# Fitting an antibody Fv to a MaoC-like domain

This site on a MaoC-like domain-containing protein from Actinomycetes poses a problem of mixed chemistry. Its β-strands and loops place acidic and basic side chains among aromatic rings and small nonpolar groups. An antibody that covers such a surface displaces water from all of them, so it must supply polar partners and close packing at once.

Target sequence: MRDLYVGERLPELRLTVELGAMKVFSVLMADPNPIHFDPAHTAALGLGDRPVNQGTLTLSYPVDALLAVLDDPARIRRVRCRFAGSVVADDVVTAGGEVTARHPTGATVSIWLDVEGRGRVLTGEVDVDLS

Starting Fv: VH: QVQLTESGPGLVAPSQSLSITCTVSGFDFNKRAVHWVRQPPGKGLEWLVVIFSHGKTSYNSALKSRLSISKDNSKSQVFLKMNSLQTDDTAMYYCARQHETLYWGQGTTLTVSS VL: DIELTQSPATLSVTPGDSVSLSCRASQSIEGGLHWYQQKSHESPRLLIKYASKLESGIPSRFSGSGSGTDFTLSINSVETEDFGMYFCQQDGYPPLTFGGGTKLEIK

Backbone model:
């Protein structure tokens, strides 16, 4: 496990949001909402012509960036987030984070997700147990 | 070599506004947090504000209504603004970069006097 | 906010003496305490991080100990360049706070 100290940035995680992964996630979560896989449906709702990513899958990207520096996902005690925008299929996203508080048994990490060309769509705070 | 250099007006009248600049070099400005801390003559250190590399800010709650912080990544500069200055705002003002712990600039003196 | 109380306020010593400076936190901060030195007309310089970890380039006559609420900075055989102010600081439990300082002066 990497040391987490105040002011340290997480390694960035950059990826393209894949419709195939969104479809798999919809099946795993038993979420049949077609906005996640059907471009005609999102267009009919005025959400654009690309399927909208699930909020929980969108959150998983910055959480994965944090998990890259932790030895155990159970160290994540609390995640709070705010969505400022949607992520759609084929978006290129970059997940990041920064340690904002550190004491010997825990840390607070700010997390975010940026969409190339549209900026920040998610911000959050994660409480991490380091005992 | 990390360097932080504060610059400001030196002397300001009461009720006016302060703007001071921290110019930084020798580290990746886009990836480090910067604090402002002041020290009145002969007294201890008072933390004012932080701006994290990702843009989140946090302010000393007693002073929050009078403070703002911003930065210009292209110039590697952090700006502190303080309104409604009074004589007890007279102090040495430091910027400090945080990566784990603080690394301090040399400071700039502000005197608030009629 | 976490208050850090340093004692004594002033410590007068002769070069060669060994001294201890105290910092007490208003609640447990585990080991999340840092020590800084500030010489006259200079900015603070980091000495000790996380209660006991000596910063690179700092002489080994400096050491730190403690956890919870009670912390100590020790200087073994004070040298003339050691005179100045010493501050403790924490940032594990926002907001960031400093102790009031101990002045180390020549007797």
């Amino acid at each position: 496990m990497r040391d987490l100290y105040v002011g340290e940035r997480l390694p960035e995680l950059r990826l393209t949001v894949e419709l195939g992964a969104m479809k798999v996630f919809s099946v795993l979560m038993a979420d049949p909402n077609p906005i996640h896989f059907d471009p005609a449906h999102t267009a009919a709702l005025g959400l654009g012509d690309r399927p909208v990513n699930q909020g929980t899958l969108t959150l998983s990207y910055p959480v994965d960036a944090l998990l890259a520096v932790l030895d155990d996902p159970a160290r994540i005690r609390r995640v709070r987030c705010r969505f400022a925008g949607s992520v759609v299929a084929d978006d290129v996203v970059t997940a990041g984070g920064e340690v904002t508080a550190r004491h010997p048994t825990g840390a607070t990490v700010s997390i975010w997700l940026d969409v190339e060309g549209r900026g920040r769509v998610l911000t959050g705070e994660v409480d991490v147990d380091l005992s | 070599q990390v360097q932080l250099t504060e610059s400001g007006p030196g002397l300001v009248a009461p009720s006016q506004s302060l703007s001071i600049t921290c110019t930084v070099s020798g580290f990746d400005f886009n990836k480090r947090a910067v604090h402002w801390v002041r020290q009145p003559p002969g007294k201890g250190l008072e933390w004012l504000v932080v701006i994290f590399s990702h843009g989140k800010t946090s302010y000393n709650s007693a002073l929050k209504s009078r403070l703002s912080i911003s930065k210009d990544n292209s110039k590697s500069q952090v700006f502190l603004k303080m309104n409604s200055l009074q004589t007890d705002d007279t102090a040495m003002y430091y910027c400090a970069r945080q990566h784990e712990t603080l690394y301090w600039g040399q400071g700039t003196t502000l005197t608030v006097s009629s | 906010d976490i208050e850090l109380t340093q004692s004594p306020a002033t410590l007068s010593v002769t070069p060669g003496d060994s001294v201890s400076l105290s910092c007490r936190a208003s609640q447990s901060i585990e080991g999340g305490l840092h020590w800084y030195q500030q010489k006259s007309h200079e900015s603070p310089r980091l000495l000790i991080k996380y209660a006991s970890k000596l910063e690179s380039g700092i002489p080994s006559r400096f050491s730190g100990s403690g956890s919870g609420t009670d912390f100590t900075l020790s200087i073994n055989s004070v040298e003339t360049e050691d005179f100045g102010m010493y501050f403790c600081q924490q940032d594990g439990y926002p907001p960031l706070t400093f102790g009031g300082g101990t002045k180390l002066e020549i007797k």

No experimental data enter this account, and all structures and effects on binding are computed. Residues are numbered sequentially along each chain, without an antibody numbering scheme. Binder residues are marked VH or VL, and all others belong to the target.

In the starting model, VH Phe52, Ser53 and His54 of CDR-H2 converge on Glu98, while VH Lys56 forms a salt bridge with Glu125. CDR-H3 lies against Tyr5 and Val6, and the VL loops meet the stretch from Ala101 to Thr105. Each mutant is compared with the baseline, the best design up to that point.

## VH K31E / VL D91T

Computed binding goes down sharply with this pair, and the baseline stands. Originally, VH Lys31 in CDR-H1 only grazes Gly7, and VL Asp91 in CDR-L3 brushes Ala101 and Arg102. One swap reverses a charge and the other removes one, which may upset the local electrostatics. The mutant has no reliable pose, however, and neither swap can be singled out.

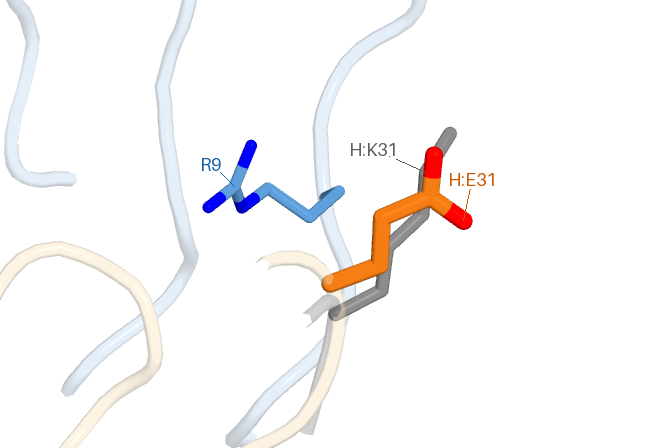
VH K31E near Arg9, with the old side chain in gray, the new one in orange and target residues in blue. In every panel, a dashed line is a polar contact in that particular model; some don't hold up in repeat predictions, and the text doesn't count them.

## VL Y50F/Y93E

Together these swaps are predicted to be very damaging, and both are dropped. VL Tyr50 in CDR-L2 has only marginal contact with Tyr5 and Arg102, whereas VL Tyr93 in CDR-L3 packs against His103 and hydrogen-bonds to it. Replacing that ring with a carboxylate is the more obvious suspect, but the mutant cannot be placed with confidence, and the hydroxyl lost at VL 50 may also matter.

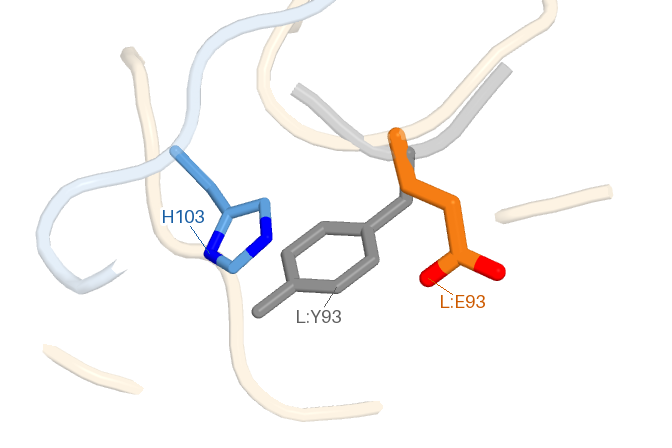
VL Y93E beside His103, with the mutant superimposed on the earlier design's pose.

## VH H99K

Predicted affinity rises, and this mutant becomes the baseline. VH His99 in CDR-H3 only skims Tyr5 and Val6, but the lysine settles against Tyr5. Its flexible methylene chain probably adapts to the tyrosine better than a rigid imidazole does. Across the interface, VL Glu30 gains packing against Thr105.

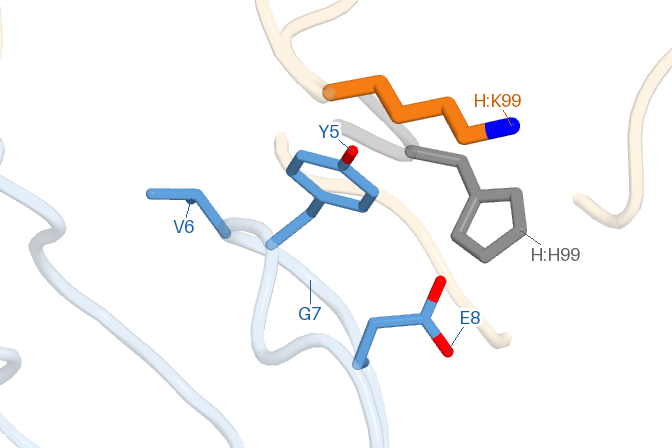
VH H99K with Tyr5, Val6, Gly7 and Glu8.

## VH K31Y / VL I29V/L96F

The modelled interaction gets stronger, and all three swaps are carried forward. Where VH Lys31 merely brushes Gly7 and Glu8, tyrosine packs against Arg9, a plausible gain because aromatic rings pair well with arginine. In CDR-L3, VL Leu96 has no lasting contact, while the larger phenylalanine reaches the nonpolar Val6. The smaller VL Val29 gives up a faint contact with Pro104.

VH His54 also gains packing against Ser110. Three polar links disappear: the salt bridge from VH Arg32 to Glu8, the backbone hydrogen bond from VH Ser53 to Arg9, and the hydrogen bond from VL Glu30 to Thr105. The new packing may outweigh these losses, though the credit cannot be divided among the swaps.

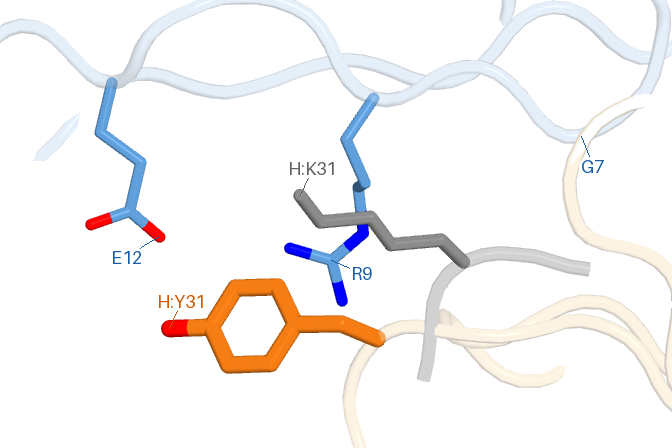
VH K31Y with Gly7, Arg9 and Glu12.

## VL G92A

With this added methyl group, predicted affinity falls, so glycine stays. VL Gly92 in CDR-L3 lies loosely against Ala101, Arg102 and His103. Alanine makes backbone-to-backbone hydrogen bonds with Arg102 and His103, and VL Tyr93 gains contact with Pro104. These apparent gains do not explain the result. One possibility is that the loop favors a backbone geometry that comes more easily to glycine.

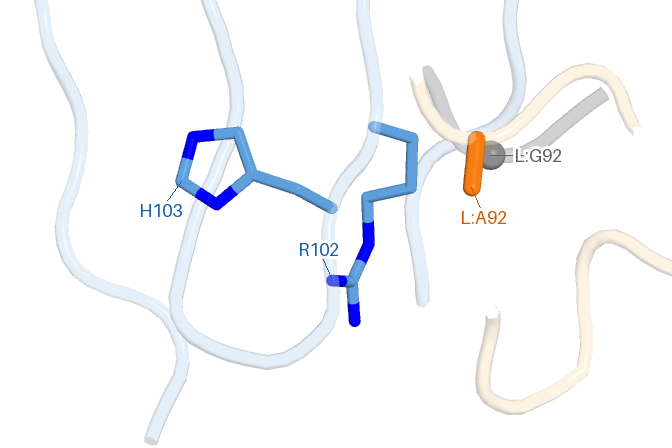
VL G92A beside Arg102 and His103.

## VH H54Q

The modelled interaction gets much weaker, and the swap is discarded. VH His54 hydrogen-bonds to Glu98 through both side chain and backbone, and packs against Glu98, Ser110 and Trp112. Glutamine keeps the Trp112 contact and finds a hydrogen bond to Arg120, but loses Glu98 and Ser110. The flat imidazole seems to combine polar pairing and packing in a way that a flexible amide cannot.

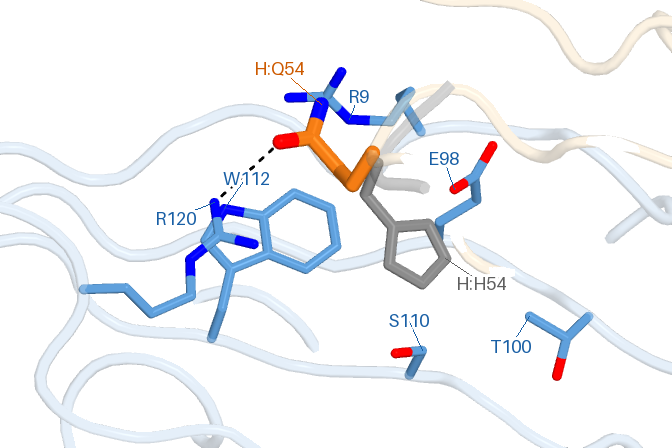
VH H54Q among Arg9, Glu98, Thr100, Ser110, Trp112 and Arg120.

## VH D28E / VL G32H

Computed binding goes up, and the double mutant takes over as the baseline. VH 28 makes no stable target contact as either acid. In CDR-L1, VL Gly32 likewise makes none, but histidine hydrogen-bonds to Asp3 and Arg102 and packs against the arginine. Imidazole can both donate and accept hydrogen bonds, which suits a position between opposite charges. This swap is the likelier contributor, although it is not tested alone. In addition, VH Gln98 gains a hydrogen bond to the Val6 backbone, and VL Tyr93 packs against Pro104.

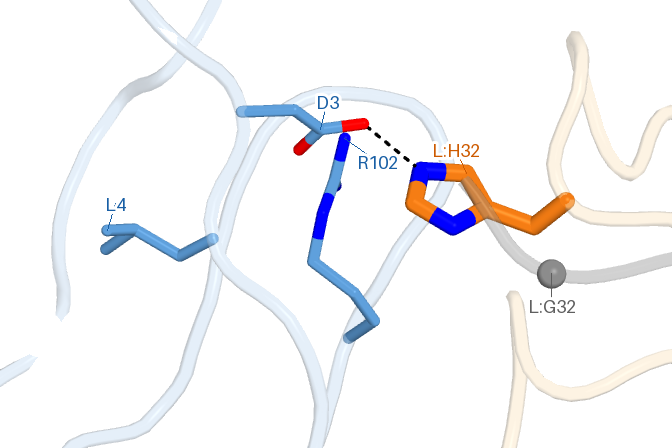
VL G32H with Asp3, Leu4 and Arg102.

## VH F52Y

A single extra hydroxyl makes predicted affinity fall steeply, and the baseline keeps phenylalanine. VH Phe52 rests against Val6, Gly7, Glu98 and Thr100, spanning two segments of the target. The tyrosine mutant yields no dependable pose. The ring's surroundings probably offer too little room for a hydroxyl, or no partner to repay its loss of water.

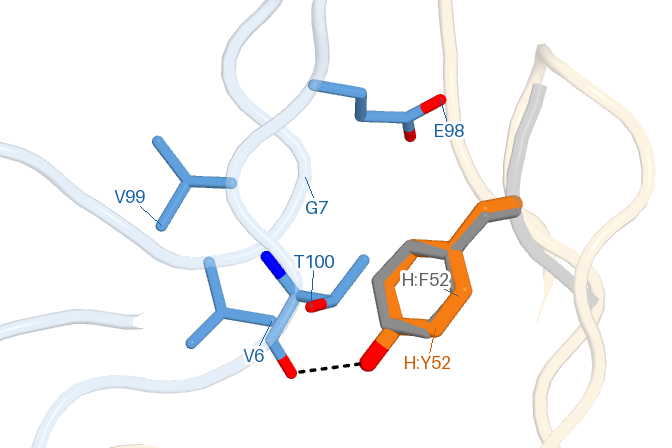
VH F52Y among Val6, Gly7, Glu98, Val99 and Thr100.

## VH E100S

This swap in CDR-H3 is predicted to be damaging and is not retained. VH Glu100 packs against Tyr5, and so does the serine, which leaves the decline unexplained by contact partners alone. The shorter side chain may cover less of the ring, or the negative charge may help indirectly.

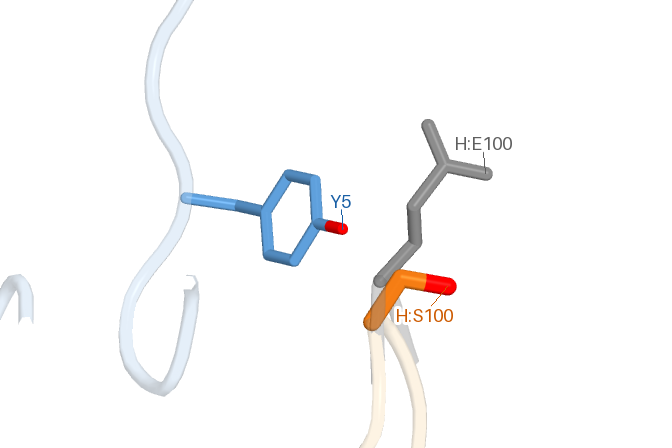
VH E100S beside Tyr5.

## VL H32Y

Computed binding goes down by a wide margin, so histidine remains. Like VL His32, tyrosine hydrogen-bonds to Asp3 and Arg102 and packs against Arg102. The contacts therefore give no clear reason. The longer phenol may reach the same partners only at some cost in geometry.

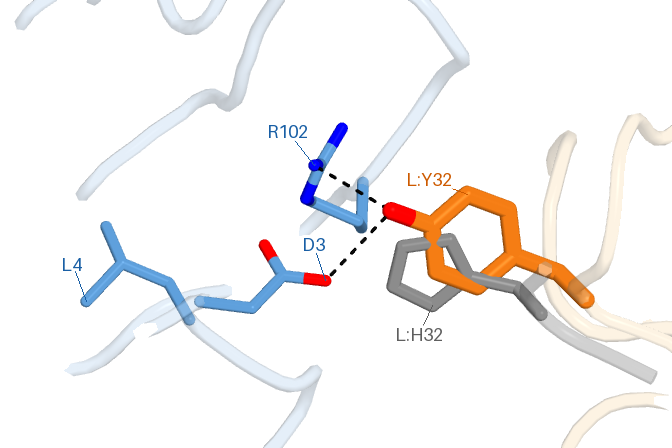
VL H32Y with Asp3, Leu4 and Arg102.

## VL G92A in the VL His32 background

The modelled interaction gets weaker here too, and alanine is again set aside. In this baseline, VL Gly92 has a backbone-to-backbone hydrogen bond with His103. Alanine loses it and only grazes Arg102. Since alanine fares worse whether it gains or loses hydrogen bonds, a conformational preference for glycine is the more consistent inference.

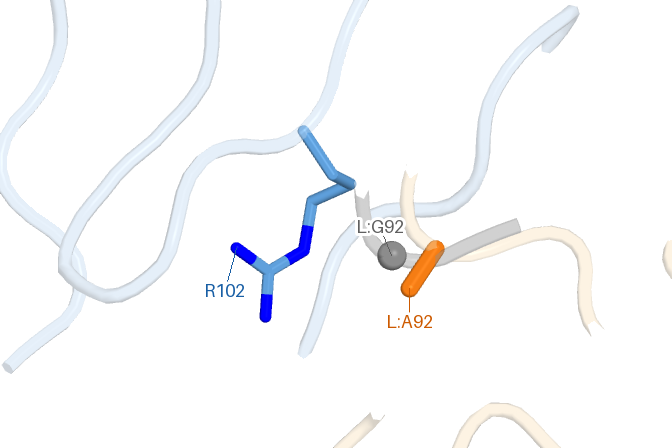
VL G92A next to Arg102.

## VH F52L/S53R / VL S28T

Predicted affinity falls heavily, and none of the three swaps is kept. Leucine removes the flat ring of VH Phe52. Arginine replaces VH Ser53, which hydrogen-bonds to Arg9 and Glu98, and would bring bulk and positive charge close to Arg9. VL Ser28 has only a glancing contact with Pro104. The CDR-H2 swaps are thus the likelier cause, but no trustworthy pose is available to confirm it.

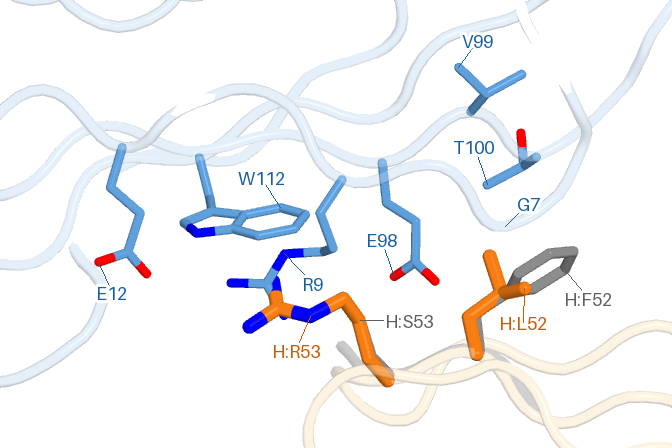
VH F52L/S53R superimposed on the earlier design's pose, with Gly7, Arg9, Glu12, Glu98, Val99, Thr100 and Trp112.

## VH Y31F/F52T / VL E30Y

This combination is predicted to be severely damaging, leaving the baseline unchanged. The Fv adopts a different pose. VH Phe31 has no steady contact, where tyrosine packs against Arg9. VH Thr52 meets Leu28 instead of the patch around Val6 and Thr100. VL Tyr30 lies against Asp38, whereas the glutamate forms a salt bridge with Arg102 and packs against Pro104. Altering several anchors together probably destabilizes the original arrangement.

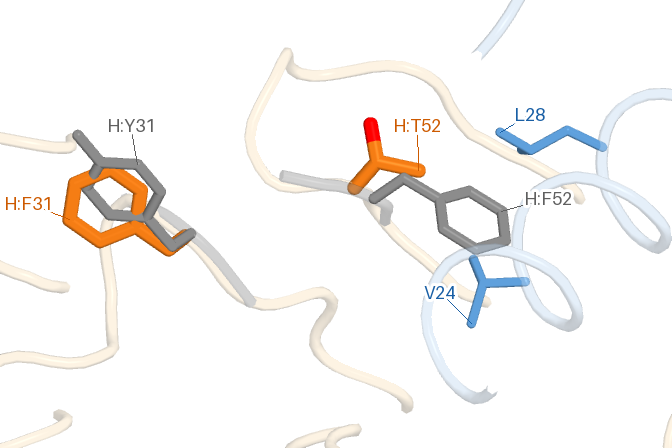
VH F52T/Y31F near Val24 and Leu28, with the old binder superimposed on the new pose.

## VL P94L

Predicted affinity rises substantially, and the swap is adopted. VL Pro94 in CDR-L3 packs against Ala101, while leucine reaches Val6, joining VH Phe52 and VL Phe96 around that side chain. VL His32 gains packing against Asp3, and the VL Gly92 backbone hydrogen-bonds to Arg102. Meanwhile, VH Gln98 loses its hydrogen bond to Val6, and VL Glu30 its contact with Pro104. Better burial of Val6 is a plausible explanation, perhaps helped by freeing the loop from proline's constraint.

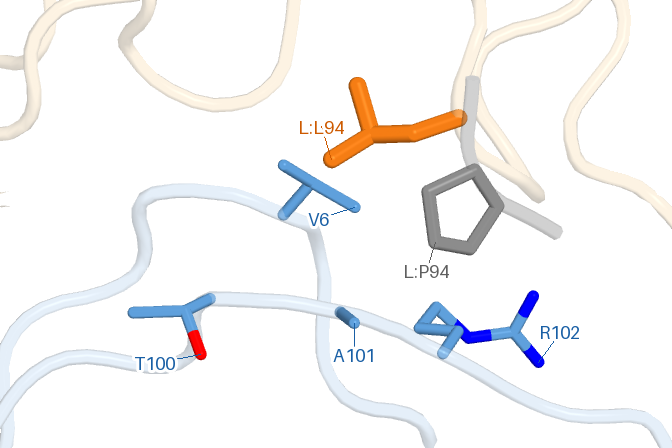
VL P94L with Val6, Thr100, Ala101 and Arg102.

## What this target wants from a binder

The best design carries VH D28E/K31Y/H99K and VL I29V/G32H/P94L/L96F. Its interface is modelled with confidence, and its computed binding is far stronger than that of the starting Fv.

Final Fv: VH: QVQLTESGPGLVAPSQSLSITCTVSGFEFNYRAVHWVRQPPGKGLEWLVVIFSHGKTSYNSALKSRLSISKDNSKSQVFLKMNSLQTDDTAMYYCARQKETLYWGQGTTLTVSS VL: DIELTQSPATLSVTPGDSVSLSCRASQSVEGHLHWYQQKSHESPRLLIKYASKLESGIPSRFSGSGSGTDFTLSINSVETEDFGMYFCQQDGYLPFTFGGGTKLEIK

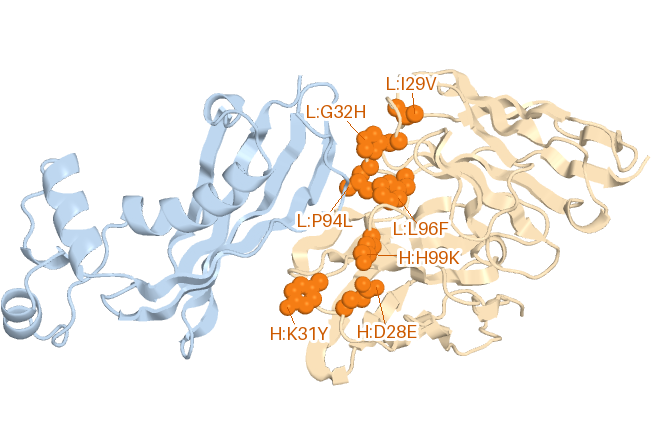
The final complex, with the target in pale blue, the binder in pale orange and side chains that differ from the start as orange spheres.

The predictions favor a nonpolar cluster around Val6, built from VH Phe52, VL Leu94 and VL Phe96. Beside it, they favor small or ring-shaped polar groups, with VH Ser53 bonding to Arg9 and Glu98, and VH His54 bonding to Glu98 while packing against Trp112. Histidine is also preferred at VL 32, between Asp3 and Arg102.

Around these positions, the favored design sets tyrosines against Arg9 (VH 31) and His103 (VL 93), and pairs VH Lys56 with Glu125 and VL Glu30 with Arg102, although these contributions are not isolated. In CDR-H3, lysine is preferred to histidine at VH 99, and glutamate to serine at VH 100, which rests against Tyr5.

The predictions argue against tyrosine at VH 52 or VL 32, glutamine at VH 54 and alanine at VL 92. Smaller replacements for VH Phe52 also fare poorly, though only in combination with other swaps. On this surface, even a swap that looks conservative or keeps the same contact partners can lower predicted affinity.